Substitutions in a minibinder against a Methanomicrobia protein

The target was a pyridoxamine 5'-phosphate oxidase putative domain-containing protein from Methanomicrobia.

Target sequence: MNILKIPPMPREEYDQLIKEQFIARIAFKGDGNTYIAPFMYVFDGRHMYFLSTRYGKKVEYFKKSPAVSVEVEEYAPDMSRYRFVTLTGRLEEVKKADEARAARRRFLDMLSNRKISRNALAALGHHPDEPFDSILSDSGTAVWKLVDVEEIVGLKNIS

Starting binder sequence: HFFLDEGGGFTPEVFDIFRDFMVLVMIWMQENGYEITQEELYSLFDEFVKSNDYDLSDEEQEELRDLFWERMAQIFEIVH

Co-folded model of the target and the binder:
Amino acid sequence: MNILKIPPMPREEYDQLIKEQFIARIAFKGDGNTYIAPFMYVFDGRHMYFLSTRYGKKVEYFKKSPAVSVEVEEYAPDMSRYRFVTLTGRLEEVKKADEARAARRRFLDMLSNRKISRNALAALGHHPDEPFDSILSDSGTAVWKLVDVEEIVGLKNIS
Amino acid sequence: HFFLDEGGGFTPEVFDIFRDFMVLVMIWMQENGYEITQEELYSLFDEFVKSNDYDLSDEEQEELRDLFWERMAQIFEIVH
Repeated sequence: MNILKIPPMPREEYDQLIKEQFIARIAFKGDGNTYIAPFMYVFDGRHMYFLSTRYGKKVEYFKKSPAVSVEVEEYAPDMSRYRFVTLTGRLEEVKKADEARAARRRFLDMLSNRKISRNALAALGHHPDEPFDSILSDSGTAVWKLVDVEEIVGLKNIS
Repeated sequence: HFFLDEGGGFTPEVFDIFRDFMVLVMIWMQENGYEITQEELYSLFDEFVKSNDYDLSDEEQEELRDLFWERMAQIFEIVH
């Protein structure tokens, strides 16, 4: 009948996409239920890091099963151009203080460079008027990282 | 139109739903091959609406899944 096919995207292109974007959607793969939530992320060349509140649906799903798919996308508003990459792996809370601090520093640098809206700051668990420096010392959020990446798939509609 | 702006594009709220649905489609395609039938996509959309507690009437849900199929068919290759 009617079948959609989505063409592949070359590795160089999806590596670039991961480096350039800062919003990801994380799909939590529970027992037959998929919950999807947006996160801001930073990428240090090896790992993607996310900031999460310490409560809410995303924390509940993380505690049930850390298996996730992480999706990063770039598109035109009318969808005439659409690219996305999905990384399948496992979320892990960063416990090492030095690693968490480095990730939080990258978040602050990203916030400073991108003029991120108050809505994006709320997604990080902060009040919209909170100074960026408070992110480094905030006990209200956790740093998660994507590990054990077993598959990366990039797809696009046009060139 | 309830879901479209005057230019025929998705309103911002509907576009956000579409983006989240695309993630679910991507996950499904990774597990089932990089093809999806209209029937499979509609089933996936109905599960998506239920799982994410969107406040849609039955009529709105049917209309929106038709629009999402049409938009995806405009974006991606259809194979018979």

All structures and effects on binding described here were computed, not measured, with a prediction model's interface score deciding each outcome.

I36N was inferior to the starting design by the score. Binder Ile36, in a loop, had lain against target Leu4 and shared a backbone hydrogen bond with it. The variant could not be placed reliably on the target, perhaps because a polar amide is a poor partner for leucine.

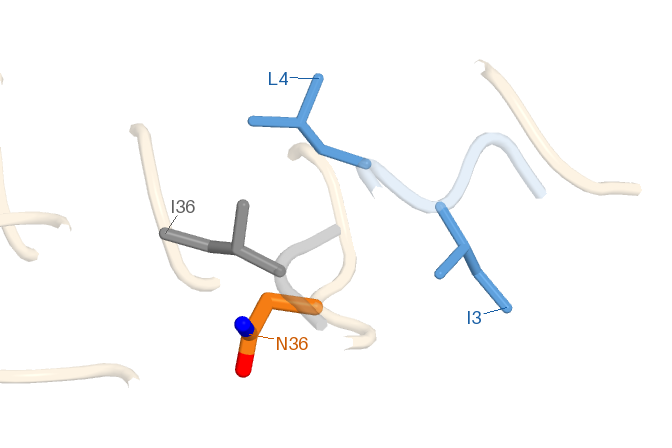
Binder substitution I36N near target Ile3 and Leu4, with the old side chain gray, the new one orange and target residues blue. Dashes in these pictures mark polar contacts in a single prediction; only those that persist from model to model count as bonds in the text.

M22I/V23D/T37V also scored as inferior, and its binding mode was uncertain. In the binder's first helix, Met22 had touched target Tyr82, and Val23 had met target Arg25, Ile36 and Glu71; binder Thr37 was peripheral. Aspartate may have been repelled by target Glu71, but the substitutions were not separated.

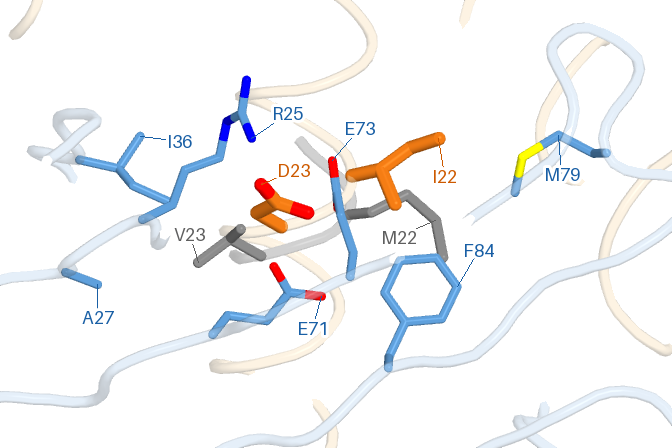
V23D and M22I with target Arg25, Ile36, Glu71 and Phe84.

The score put D20E/N52S/E77D below the starting design. Binder Asp20 had formed a salt bridge with target Arg25, binder Asn52 had only grazed the target, and Glu77, in the binder's strand, had paired with the backbone of target Lys5. Both charges were preserved, yet no dependable complex emerged, leaving the loss unexplained.

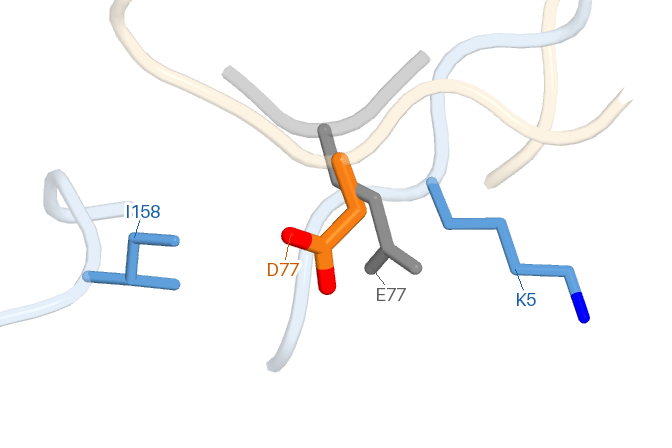
E77D with target Lys5 and Ile158.

V23T/E77I proved inferior. It added a hydroxyl at the binder position facing target Glu71 and removed a charge beside target Lys5. The placement was too uncertain to show what either new side chain did.

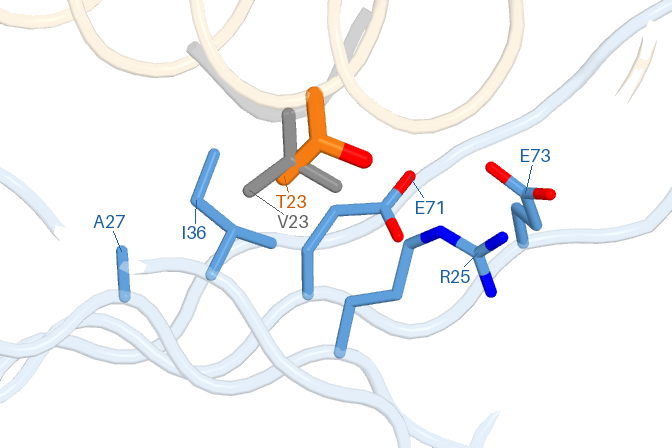
V23T with target Arg25, Ile36 and Glu71.

E31F/E35D/F76Y was far inferior by the score, again without a trustworthy complex. Binder Glu31 and Glu35 had made salt bridges with target Lys29 and Lys5, respectively, and binder Phe76 had rested against target Ile6, Tyr82 and Asn157. Removing one acid, shortening the other and adding a hydroxyl to the ring could each have contributed.

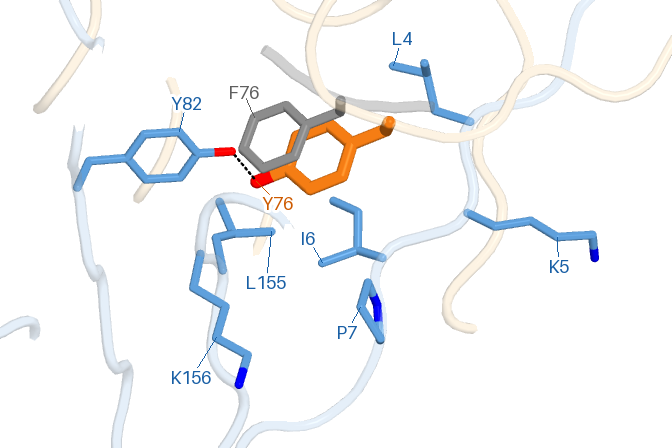
F76Y with target Ile6, Pro7 and Tyr82.

F18L/E77Q came out inferior as well. Binder Phe18, in the first helix, had contacted target Met79, which a smaller leucine might not reach, while glutamine removed the charge beside target Lys5. The model found no reliable arrangement in which to check either effect.

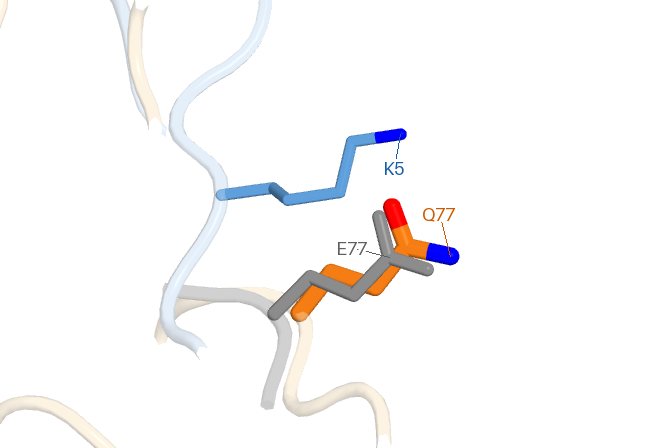
E77Q with target Lys5.

E77I/I78L was far superior by the score and became the incumbent. Binder Ile77 kept the backbone bond to target Lys5 and added side-chain contact with Lys5 and Pro7. Binder Leu78 touched target Leu4 as well as Asn2, the partner of the former isoleucine. Isoleucine favors strands and can cover lysine's aliphatic stem, so the pair plausibly secured the pairing with the target's N-terminal segment. E77I had been inferior alongside V23T, however, so it could not take the credit alone.

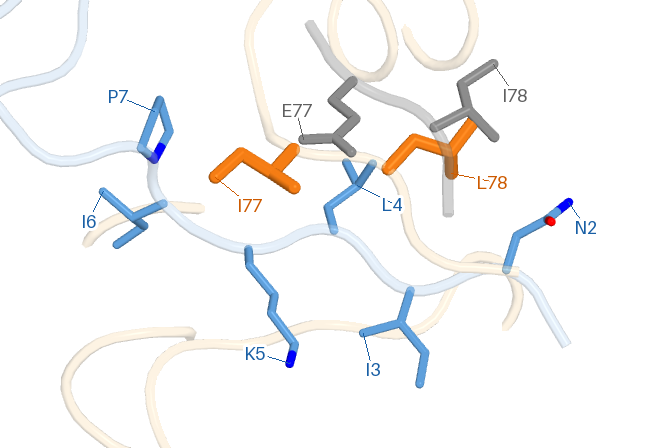
E77I and I78L along target Asn2 to Pro7.

D20T/V23T/N52Q was superior to that incumbent and replaced it. Binder Thr20 gave up the salt bridge to target Arg25 but stayed against target Ile36. Binder Thr23 kept valine's contacts, reached target Arg25 and hydrogen bonded to target Glu71. In the second helix, binder Gln52 met target Tyr35 and bonded to the backbone of target Ile36, where asparagine had made no lasting contact. The new hydrogen bonds may have supplied the gain, although V23T's earlier showing suggested that context mattered.

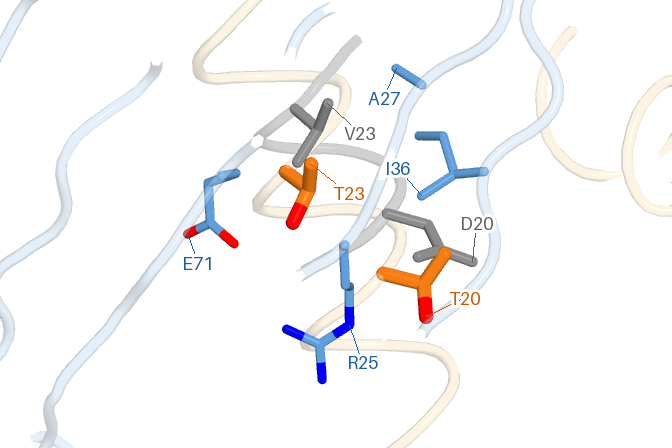
V23T and D20T with target Arg25, Ile36 and Glu71.

M29L/F76Y was inferior by the score. Binder Leu29, in the first helix, traded target Lys5 for Leu155, and binder Tyr76 traded target Leu4 for Asn157; both still touched target Ile6. Binder Ile36 also lost its side-chain contact with target Leu4, suggesting a looser hold on the N-terminal segment.

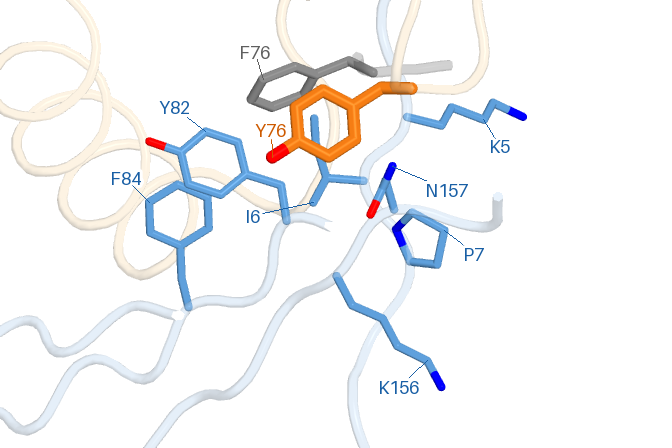
F76Y with target Lys5, Ile6 and Asn157.

L78Y scored as inferior to the incumbent. The tyrosine retained leucine's contacts with target Asn2 and Leu4 and added a hydrogen bond to Asn2. However, binder His80 lost its own bond to Asn2, and binder Ile36 slipped off the target Leu4 side chain. The larger ring may have displaced its neighbors.

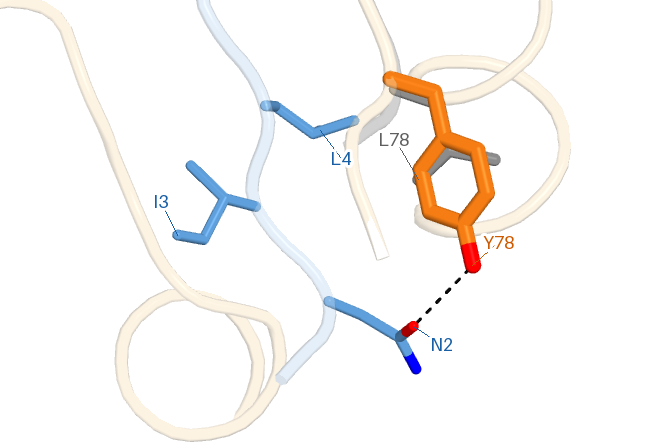
L78Y with target Asn2, Ile3 and Leu4.

The score found M29L/M72L inferior. Binder Leu29 again exchanged target Lys5 for Leu155, while Leu72, in the binder's third helix, kept methionine's contact with target Leu4. With both M29L variants behind the incumbent, a flexible methionine may have suited that position better, though neither isolated it.

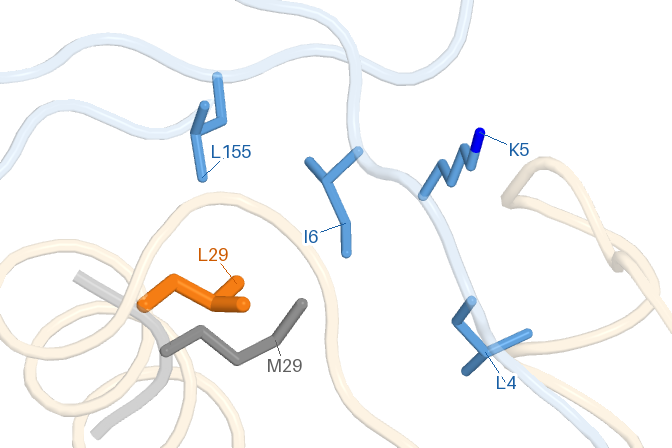
M29L with target Lys5, Ile6 and Leu155.

T20N/Y34G was likewise inferior. Binder Asn20 hydrogen bonded to target Arg25 but left target Ile36. In the binder's loop, Tyr34 had covered target Val153 and Leu155, whereas glycine merely brushed the N-terminal segment. Lost nonpolar contact and a more flexible loop were plausible costs.

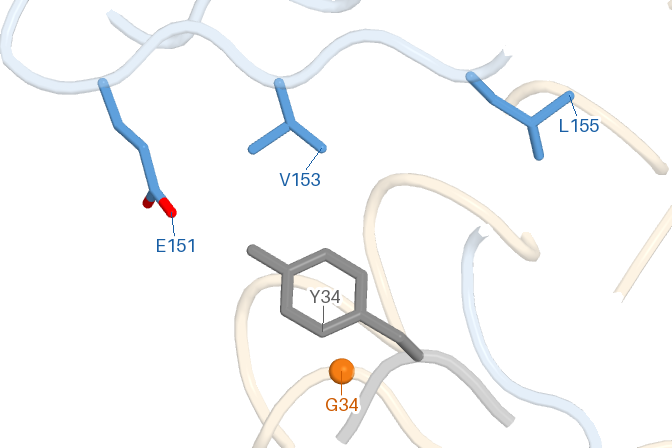
Y34G with target Glu151, Val153 and Leu155.

T23Y/M26N/D53Q fell far below the incumbent by the score. Binder Tyr23 lost the hydrogen bond to target Glu71 but made many new contacts, including bonds to the backbone of target Ala27, Ser69 and Val70. Binder Asn26 kept target Phe84 and lost Ile6, and binder Gln53 replaced a salt bridge to target Lys57 with a hydrogen bond. A bulky ring or a polar amide at a hydrophobic site may have been responsible; the extra contacts did not compensate.

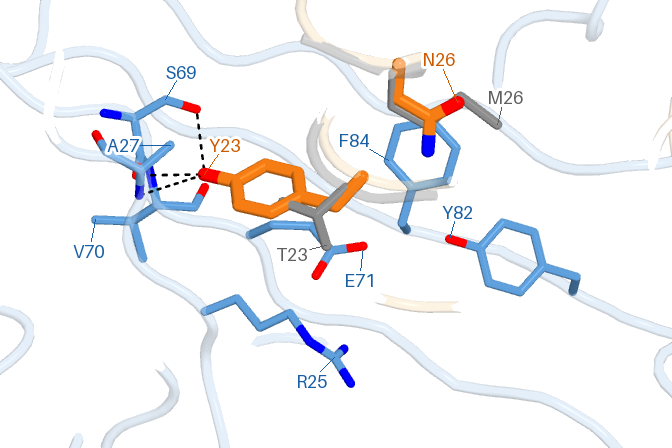
T23Y and M26N with target Ala27, Ser69, Glu71 and Phe84.

D53E was about level with the incumbent, which stayed. The longer acid in this binder loop preserved the salt bridge to target Lys57, so side-chain length appeared to matter little there.

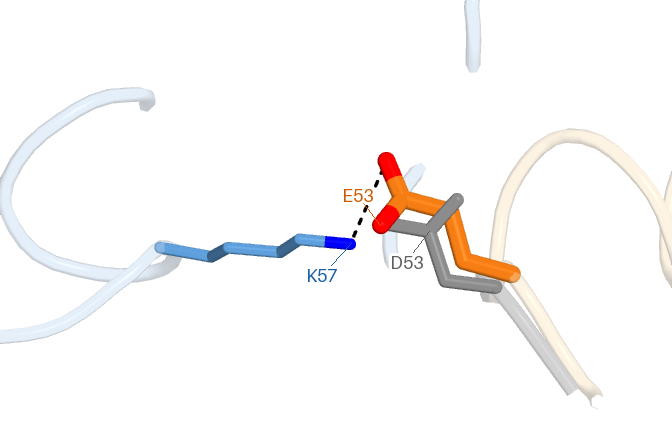
D53E with target Lys57.

E39S/A73L left the score essentially unchanged and was not retained. Binder position 39, in the second helix, had no persistent target contact with either side chain, and position 73, in the third, only skimmed target Leu4. Both were probably too peripheral to matter much.

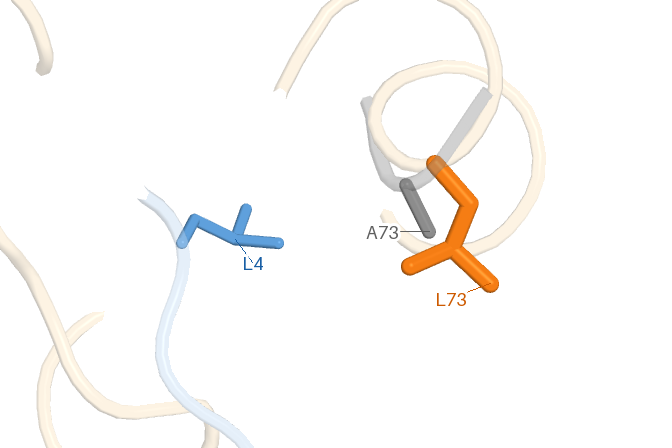
A73L with target Leu4.

S51V was superior by the score and became the incumbent. Ser51, in the binder's second helix, had hydrogen bonded to the backbone of target Thr34. Valine instead nestled against target Asn33 and Tyr35, while its backbone bonded to target Lys57. The salt bridge from binder Asp53 to Lys57 disappeared. This single substitution suggested that nonpolar contact beside target Tyr35 outweighed the polar interactions given up.

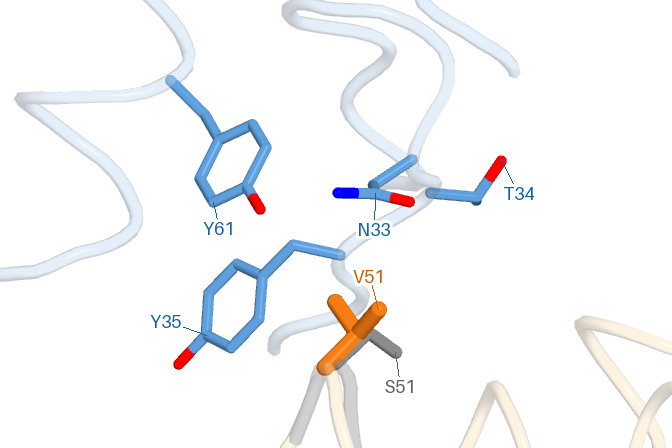
S51V with target Asn33, Thr34 and Tyr35.

I36Y/I75H scored about the same, leaving the incumbent in place. Binder Tyr36 still touched target Leu4, but its backbone pairing moved from Leu4 to Asn2. Binder His75, in the third helix, kept target Met79 and exchanged contact with target Asn157 for a backbone hydrogen bond to target Tyr82. Unlike asparagine at binder position 36, tyrosine offered a large nonpolar surface, which may explain its being tolerated.

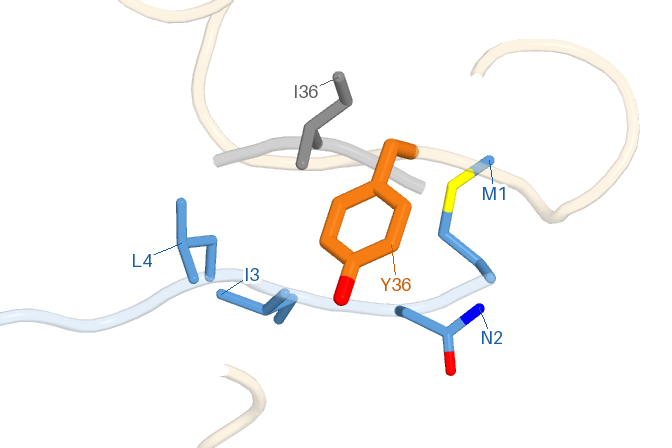
I36Y with target Met1 to Leu4.

L24I/M26L/E31Q was inferior by the score. Binder Ile24 still met target Thr34 and Ile36, and binder Leu26 still met target Ile6 and Phe84. Binder Gln31 could not maintain the salt bridge to target Lys29, and the one between binder Glu35 and target Lys5 also vanished. Those losses were a plausible cause, though altered side-chain shapes could have contributed.

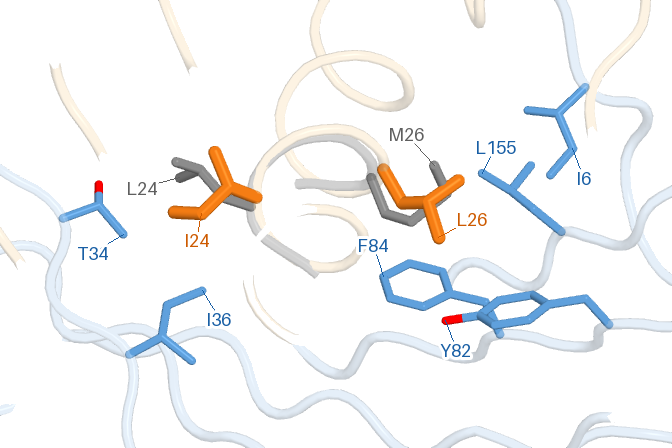
M26L and L24I with target Ile6, Thr34, Ile36 and Phe84.

The best design carried D20T/V23T/S51V/N52Q/E77I/I78L. It was far superior to the start by the score, and its interface was predicted with confidence.

Final binder sequence: HFFLDEGGGFTPEVFDIFRTFMTLVMIWMQENGYEITQEELYSLFDEFVKVQDYDLSDEEQEELRDLFWERMAQIFILVH

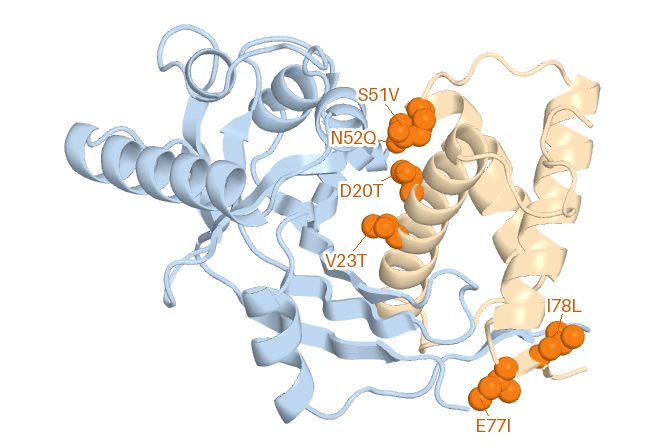
The final complex, with the target pale blue, the binder pale orange and side chains that differ from the start as orange spheres.

The predictions favored a binder that held the target's N-terminal segment through backbone pairing from binder positions 36, 38, 77 and 79, supported by nonpolar side chains. Ile77 and Leu78 together gave the largest gain, and binder Ile36, Trp69 and Met72 helped surround target Leu4.

Along the binder's first helix and the following loop, the favored design had small threonines at 20 and 23 near target Ile36 and Glu71, methionines at 26 and 29 against target Ile6, and Tyr34 over target Val153 and Leu155. Binder Glu31 and Glu35 paired with target Lys29 and Lys5. Support for these choices came from combined substitutions. Beside target Tyr35, the predictions favored binder Val51, tested alone, and Gln52, gained with other changes.

The clearest substitutions to avoid were asparagine at binder position 36 and tyrosine at 78. Combined variants also argued against aspartate or tyrosine at 23, leucine at 29, glycine at 34, tyrosine at 76 and removing the charge at 31. Additional hydrogen bonds did not reliably improve predicted binding, especially when existing nonpolar contacts were lost.